Designing a minibinder against KdsC

The target is 3-deoxy-D-manno-octulosonate 8-phosphate phosphatase KdsC, from Pseudomonadota.

Target sequence: MIRKTEKEKLKKKIKPISWMFFDVDGVLTDGSLYYGPNGETLKRFNALDGHGIKLLFSHGVKVGLISGRDHPSTRVRADELGIKNLMMGTENKVKAFNKWAFDHSIDPKLCGHMGDDLPDAALFKKVGFSASVPNAPENIKLAADYVSEKAGGKGAVREIVELILKVKKEYA

Starting binder sequence: DVREEIEREIERLERLLEEHPDNPEIRAMLFNLEYARDHGSGDEIAETLARARERLREVLRSR

Co-folded model of the target and the binder:
Amino acid sequence: MIRKTEKEKLKKKIKPISWMFFDVDGVLTDGSLYYGPNGETLKRFNALDGHGIKLLFSHGVKVGLISGRDHPSTRVRADELGIKNLMMGTENKVKAFNKWAFDHSIDPKLCGHMGDDLPDAALFKKVGFSASVPNAPENIKLAADYVSEKAGGKGAVREIVELILKVKKEYA
Amino acid sequence: DVREEIEREIERLERLLEEHPDNPEIRAMLFNLEYARDHGSGDEIAETLARARERLREVLRSR
């Protein structure tokens, strides 16, 4: 009974989502930063997450990235996946997101966000659906509507994609 | 005064949302007006008002 009510509240938040935003470090990656003498050199992405993002597009859910870093690896991966909405190099994700939503005339409650740190938790309050990962700090996980079982960089994004699409198919 | 006008339009949309709480077009218009009020120049406020008023007339006409 109580679990059904909480599950139904989650489904109501997910059903109207038409945009899903992801943090990069700690979500699409495991949070590792690979440094050489000239700074960060590369990022490690998960292939299942990439296929998941393509599944979202094929079901009419658009995808964007919001990151405090702006690394060429992210832009190359985003281009490969067809992700055109990038908010990179921002330390104020709420400010960047609000500007984006204004420019596109999108109701923030039709958006989701998956993140793992304090800037993401502030954005959880603006969007209609929030998700985090098990490797995030406890206070961030407590602020999210859903916490994935899979870790960042280990299929967490694919898991969230499958959750979104399952909910939408149950209501289709 | 566009700043007085935008406050009135925000209040109008807030009342419309009481009648239509799940309408995403009204929610987006409200968000846009609030954003323009808080961050926009006078010209940006005027543009946002004009777009919102035009869009709102279309939404109400189709009902």

All structures and binding outcomes described here are computed predictions, and none has been measured.

1. Does F31N gain or lose affinity compared with the starting binder, our first reference? It is predicted to lose a great deal. In the reference, F31 on the binder's second helix rests against the target's N98, A101, F102 and P108. With asparagine there, no reliable bound structure emerges. A small polar amide is probably a poor replacement for an aromatic ring on this largely nonpolar patch.

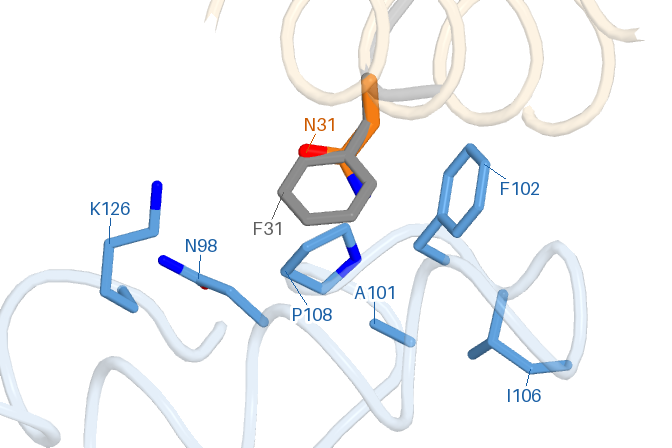
F31N is overlaid on the reference pose near target N98, A101, F102 and P108, with the old side chain gray, the new one orange and target residues blue. Here and below, any dashes link polar atoms that lie close in one sampled model; only those that persist from model to model count as bonds in the text.

2. Should N32K be avoided? In this setting, yes: predicted binding drops. Binder N32, on the second helix, touches target F102 and hydrogen-bonds to S105. Lysine keeps both interactions, lies against S105 and adds a hydrogen bond to the F102 backbone. However, binder P24 parts from target L110, and binder A28 from target D107. The local gain may come at the expense of the fit further along the helix.

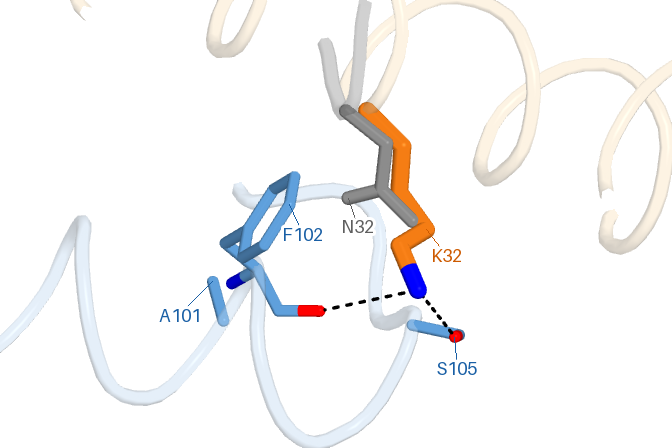
N32K is shown beside target A101, F102 and S105.

3. If L13A and N32K were made together, would the binder lose grip? Yes, its grip is expected to loosen. Position 13, on the binder's first helix, has no lasting contact with the target as leucine or alanine. K32 again bonds to target S105 and the F102 backbone, and binder P24 again leaves target L110, although the A28 contact survives. Since N32K also loses alone, there is no need to blame L13A.

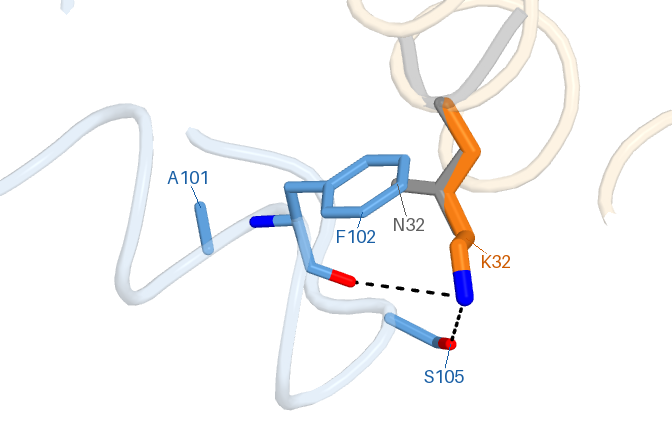
N32K is shown with target A101, F102 and S105 nearby.

4. Is F31V bad news for binding? Yes, predicted binding suffers badly, and the binder's placement becomes uncertain. Valine is hydrophobic, but it is short and its branched shape is less suited to a helix. It probably cannot span the target surface from N98 to P108 as phenylalanine does.

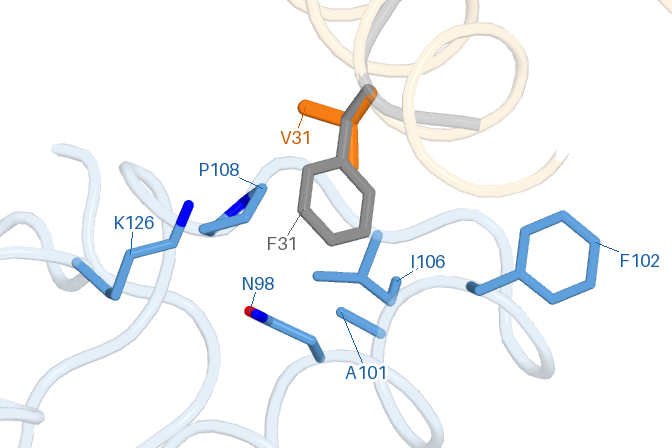
F31V is overlaid on the reference pose near target N98, A101, F102 and P108.

5. Will F31M let the binder engage the target more strongly? No, the prediction is for much weaker engagement, with no dependable pose. Methionine has more reach than valine, but it is flexible and lacks a flat face. The patch around target A101, F102 and P108 seems to need the shape of the ring as well as its hydrophobicity.

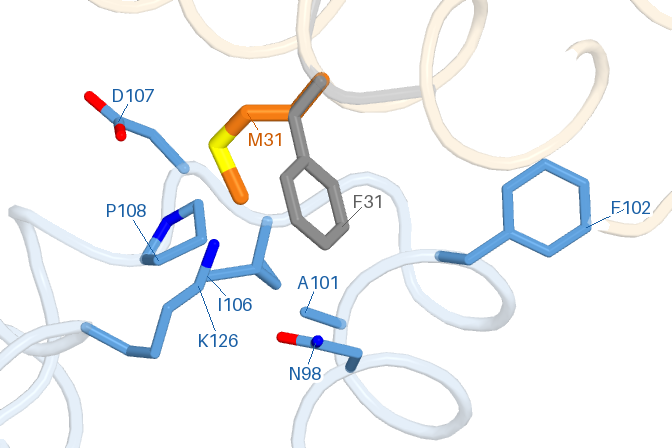
F31M is overlaid on the reference pose near target N98, A101, F102 and P108.

6. Is it true that A28N would leave binding unaffected? No, computed binding falls sharply. Binder A28, on the second helix, sits against D107 in a target loop, whereas the asparagine design has no convincing bound arrangement. One possibility is that the amide gives up water here without finding suitable hydrogen-bond partners.

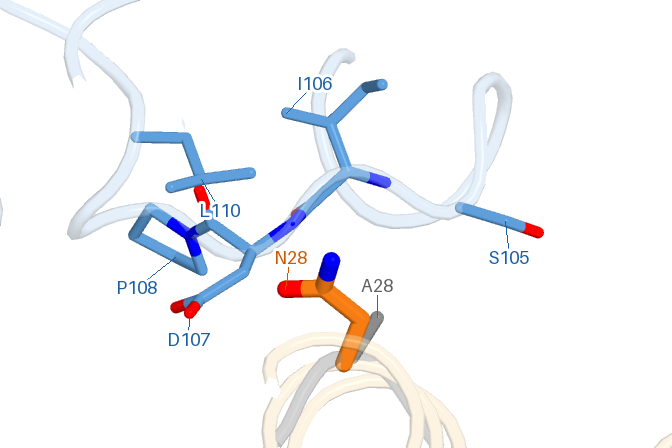
A28N is overlaid on the reference pose beside target S105, I106 and D107.

7. Does P24S gain or lose affinity compared with the reference? It gains predicted affinity. Near the start of the binder's second helix, P24 touches target L110. Serine keeps that contact and also meets target D107. A small hydroxyl-bearing side chain plausibly suits this acidic neighbor, and removing the proline ring may let the helix end settle more comfortably. This design becomes the reference.

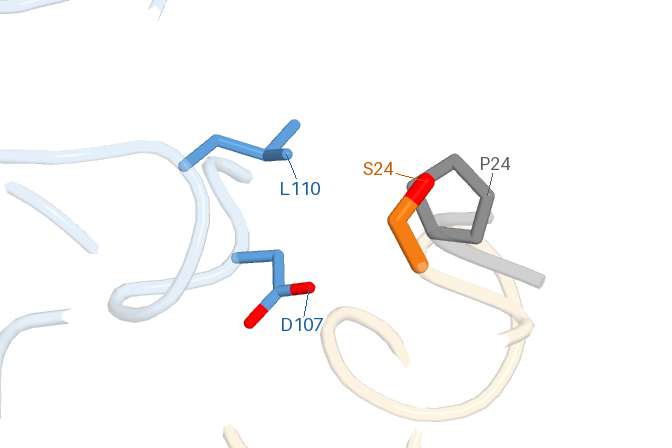
P24S is shown next to target D107 and L110.

8. Should Y35F be avoided? Yes, modelled binding drops steeply. Binder Y35, toward the far end of the second helix, lies against target N98, K99 and F102. Phenylalanine removes only the hydroxyl, yet no trustworthy pose remains. That group may suit the polar surroundings of N98 and K99, but Y35 shows no specific hydrogen bond, so the contacts do not explain so large a loss.

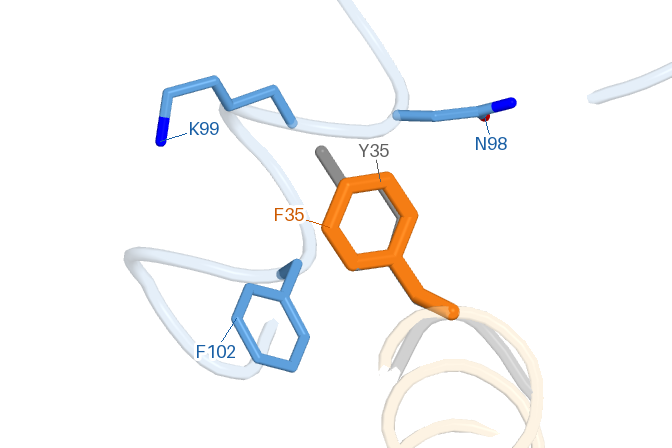
Y35F is overlaid on the reference pose near target N98, K99 and F102.

9. If S24N and A36E were made together, would the binder lose grip? Yes, its predicted grip loosens greatly, leaving the bound position unresolved. In the reference, binder S24 meets target D107 and L110, while binder A36, on the same helix, only grazes target F102. Asparagine might crowd the loop, or glutamate might bring an unwelcome charge near the aromatic ring. Neither substitution is tested alone, so the cause stays open.

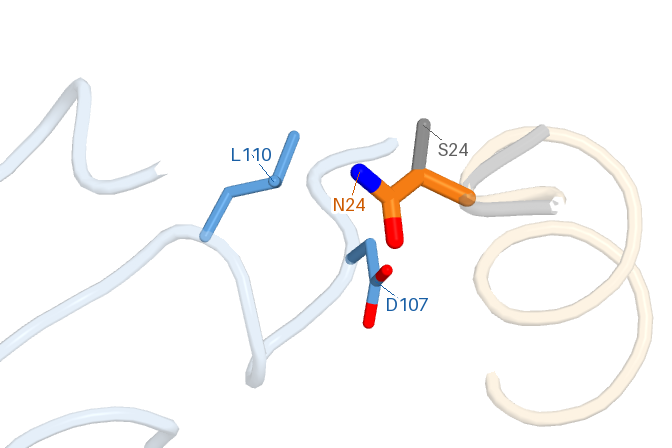
S24N is overlaid on the reference pose beside target D107 and L110.

10. Is pairing F31Y with R51K bad news for binding? Yes, binding is expected to suffer severely, and the complex cannot be modelled with confidence. Tyrosine keeps the ring of binder F31 but adds a hydroxyl that may fit poorly near target A101 and P108. Binder R51, on the third helix, only brushes target F102, and lysine retains its charge. The other losses at position 31 make F31Y the likelier cause, though this pair cannot prove it.

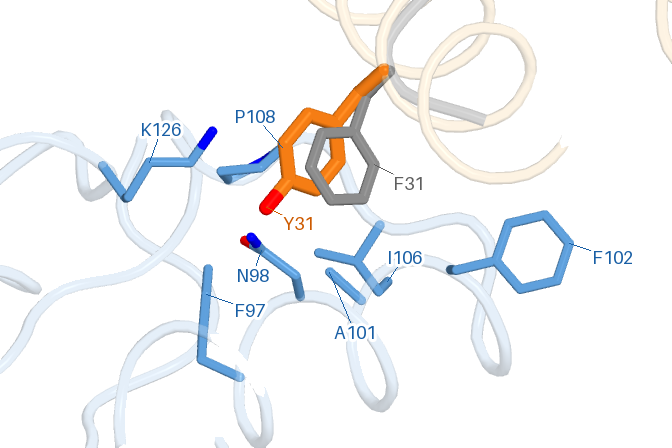
F31Y is overlaid on the reference pose near target F97, N98, A101, F102 and P108.

11. Will Y35I let the binder engage the target more strongly? No, far less strongly according to the prediction, which offers no settled pose. Isoleucine lacks both the ring and the hydroxyl that tyrosine presents to target N98, K99 and F102. Taken with Y35F, this suggests that hydrophobic bulk alone is insufficient at position 35.

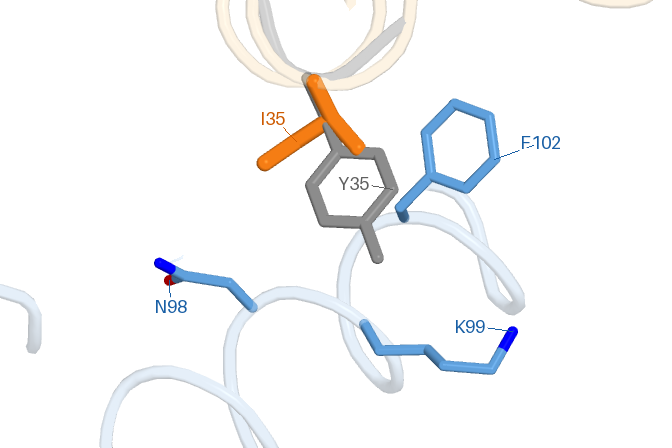
Y35I is overlaid on the reference pose near target N98, K99 and F102.

12. Is it true that A28E would leave binding unaffected? No, predicted binding falls a long way, and the docking is unreliable. Binder A28 faces target D107, so glutamate would put one negative charge beside another. Repulsion is plausible, but uncharged asparagine also loses here, which points to a broader difficulty with polar side chains.

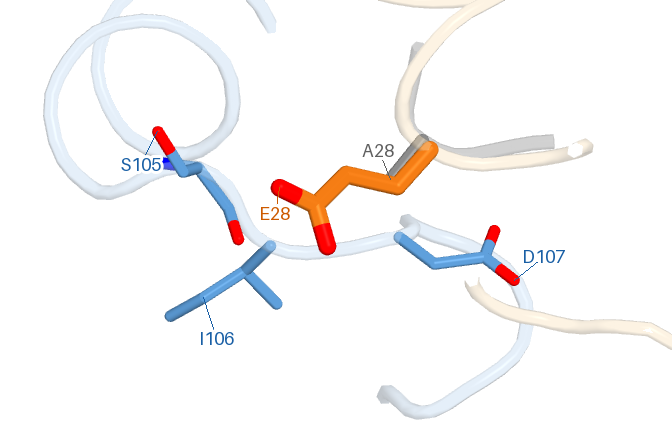
A28E is shown near target S105, I106 and D107.

13. Does F31M gain or lose affinity now that the reference carries S24? It loses heavily in the prediction, again without a credible pose. Binder F31 still covers target N98, A101, F102 and P108 in this reference. The added contact at position 24 apparently cannot make up for losing the ring.

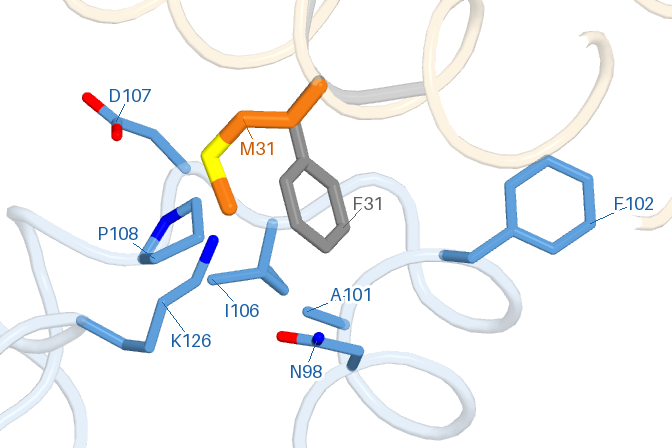
F31M is overlaid on the reference pose among target N98, A101, F102 and P108.

14. Should A28L be avoided? No, it boosts predicted binding. Where alanine reaches only target D107, leucine lies along S105, I106 and D107. Its neighbors adjust: binder S24 trades its packing against target D107 and L110 for a hydrogen bond to D107, and binder N32 loses its hydrogen bond to target S105. Wider nonpolar coverage of the loop probably outweighs those losses, and it suggests that asparagine and glutamate lose through polarity more than size. A28L joins P24S in the reference.

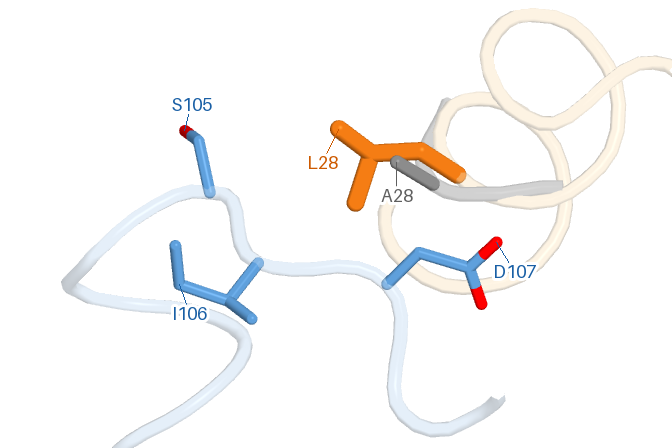
A28L is shown against target S105, I106 and D107.

15. If N32K and G40L were made together, would the binder lose grip? No, its grip is predicted to tighten. K32 keeps the contact with target F102 and restores the hydrogen bond to S105. In the binder loop after the second helix, G40 has no stable contact, but leucine reaches F102, a natural partner for a hydrophobic side chain. N32K loses on the starting binder, so either L40 supplies the gain or lysine fits better alongside the newer residues. Neither substitution can take the credit alone, and both enter the reference.

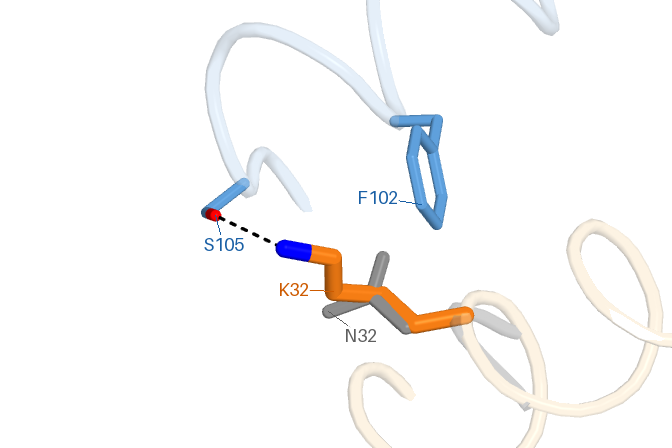
N32K is shown alongside target F102 and S105.

16. Is D43P bad news for binding? No, the predicted effect is neutral. Position 43, early in the binder's third helix, makes no sustained target contact with either residue. Proline is often tolerated in a helix's first turn, which may be why it costs nothing evident. The reference keeps D43.

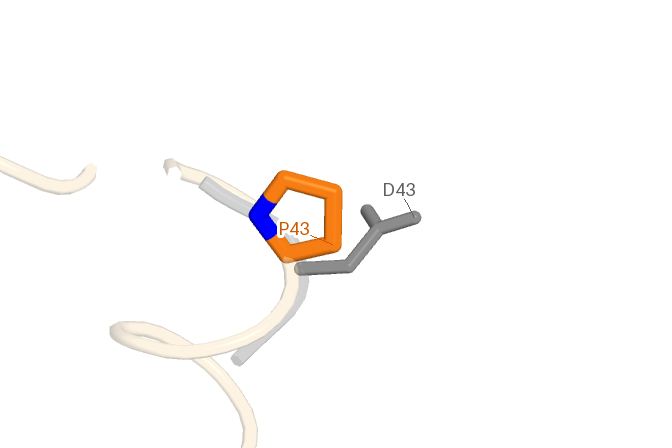
D43P is shown, with no target residue close enough to draw.

17. Will E18A let the binder engage the target more strongly? No, it is expected to engage about as strongly. Neither glutamate nor alanine at this position on the binder's first helix holds a target contact. Both suit a helix, and the lost charge seems to matter little. The reference keeps E18.

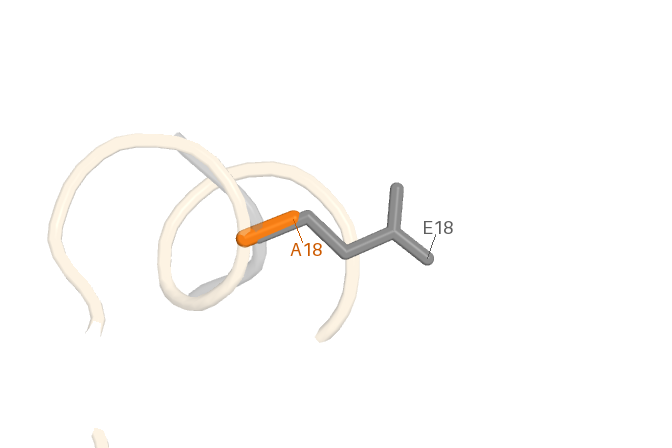
E18A is shown, with no target residue in range.

18. Is it true that E4D with S62R would leave binding unaffected? Yes, predicted binding is essentially unchanged. E4D shortens an acidic side chain on the binder's first helix, and S62R adds a positive charge at the end of the third. Neither position has a persistent target contact before or after, and neither substitution is kept.

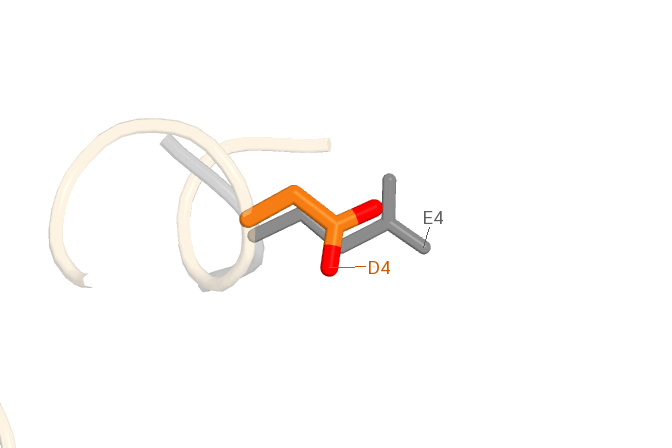
E4D is shown, with no target residue near enough to appear.

The best design overall is design 15, carrying P24S, A28L, N32K and G40L. Its predicted binding is far better than that of the starting binder, and its interface is modelled with confidence.

Final binder sequence: DVREEIEREIERLERLLEEHPDNSEIRLMLFKLEYARDHLSGDEIAETLARARERLREVLRSR

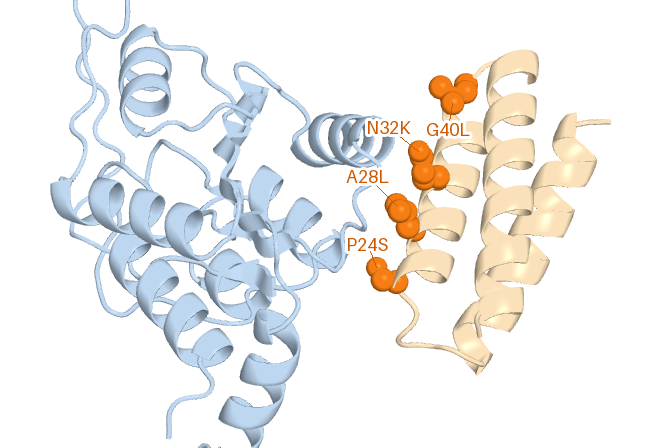
The final complex is shown with the target pale blue, the binder pale orange and the side chains that differ from the start as orange spheres.

What does this target want from a binder? The predictions favor a helix laid across the target's N98 to F102 stretch and the loop that follows. Binder position 31 favors phenylalanine, which in the final design meets target N98, A101, F102, P108 and K126. Position 35 favors tyrosine, hydroxyl included, against N98, K99 and F102. Position 28 favors a nonpolar side chain, with leucine covering more of the loop than alanine. Binder R27, never varied, touches target K109 and forms a salt bridge with D107.

Around that core, the predictions favor serine over proline at binder position 24, although it is not among the final design's main contacts. They also favor K32, bonded to target S105, together with L40. Both touch target F102, as does binder T48, so that ring is surrounded by binder side chains.

The predictions argue against small or nonaromatic residues at binder position 31, phenylalanine or isoleucine at 35, asparagine or glutamate at 28, and N32K alone on the starting binder. They also disfavor the pairs S24N with A36E and F31Y with R51K. The substitutions tried away from the interface bring no predicted gain.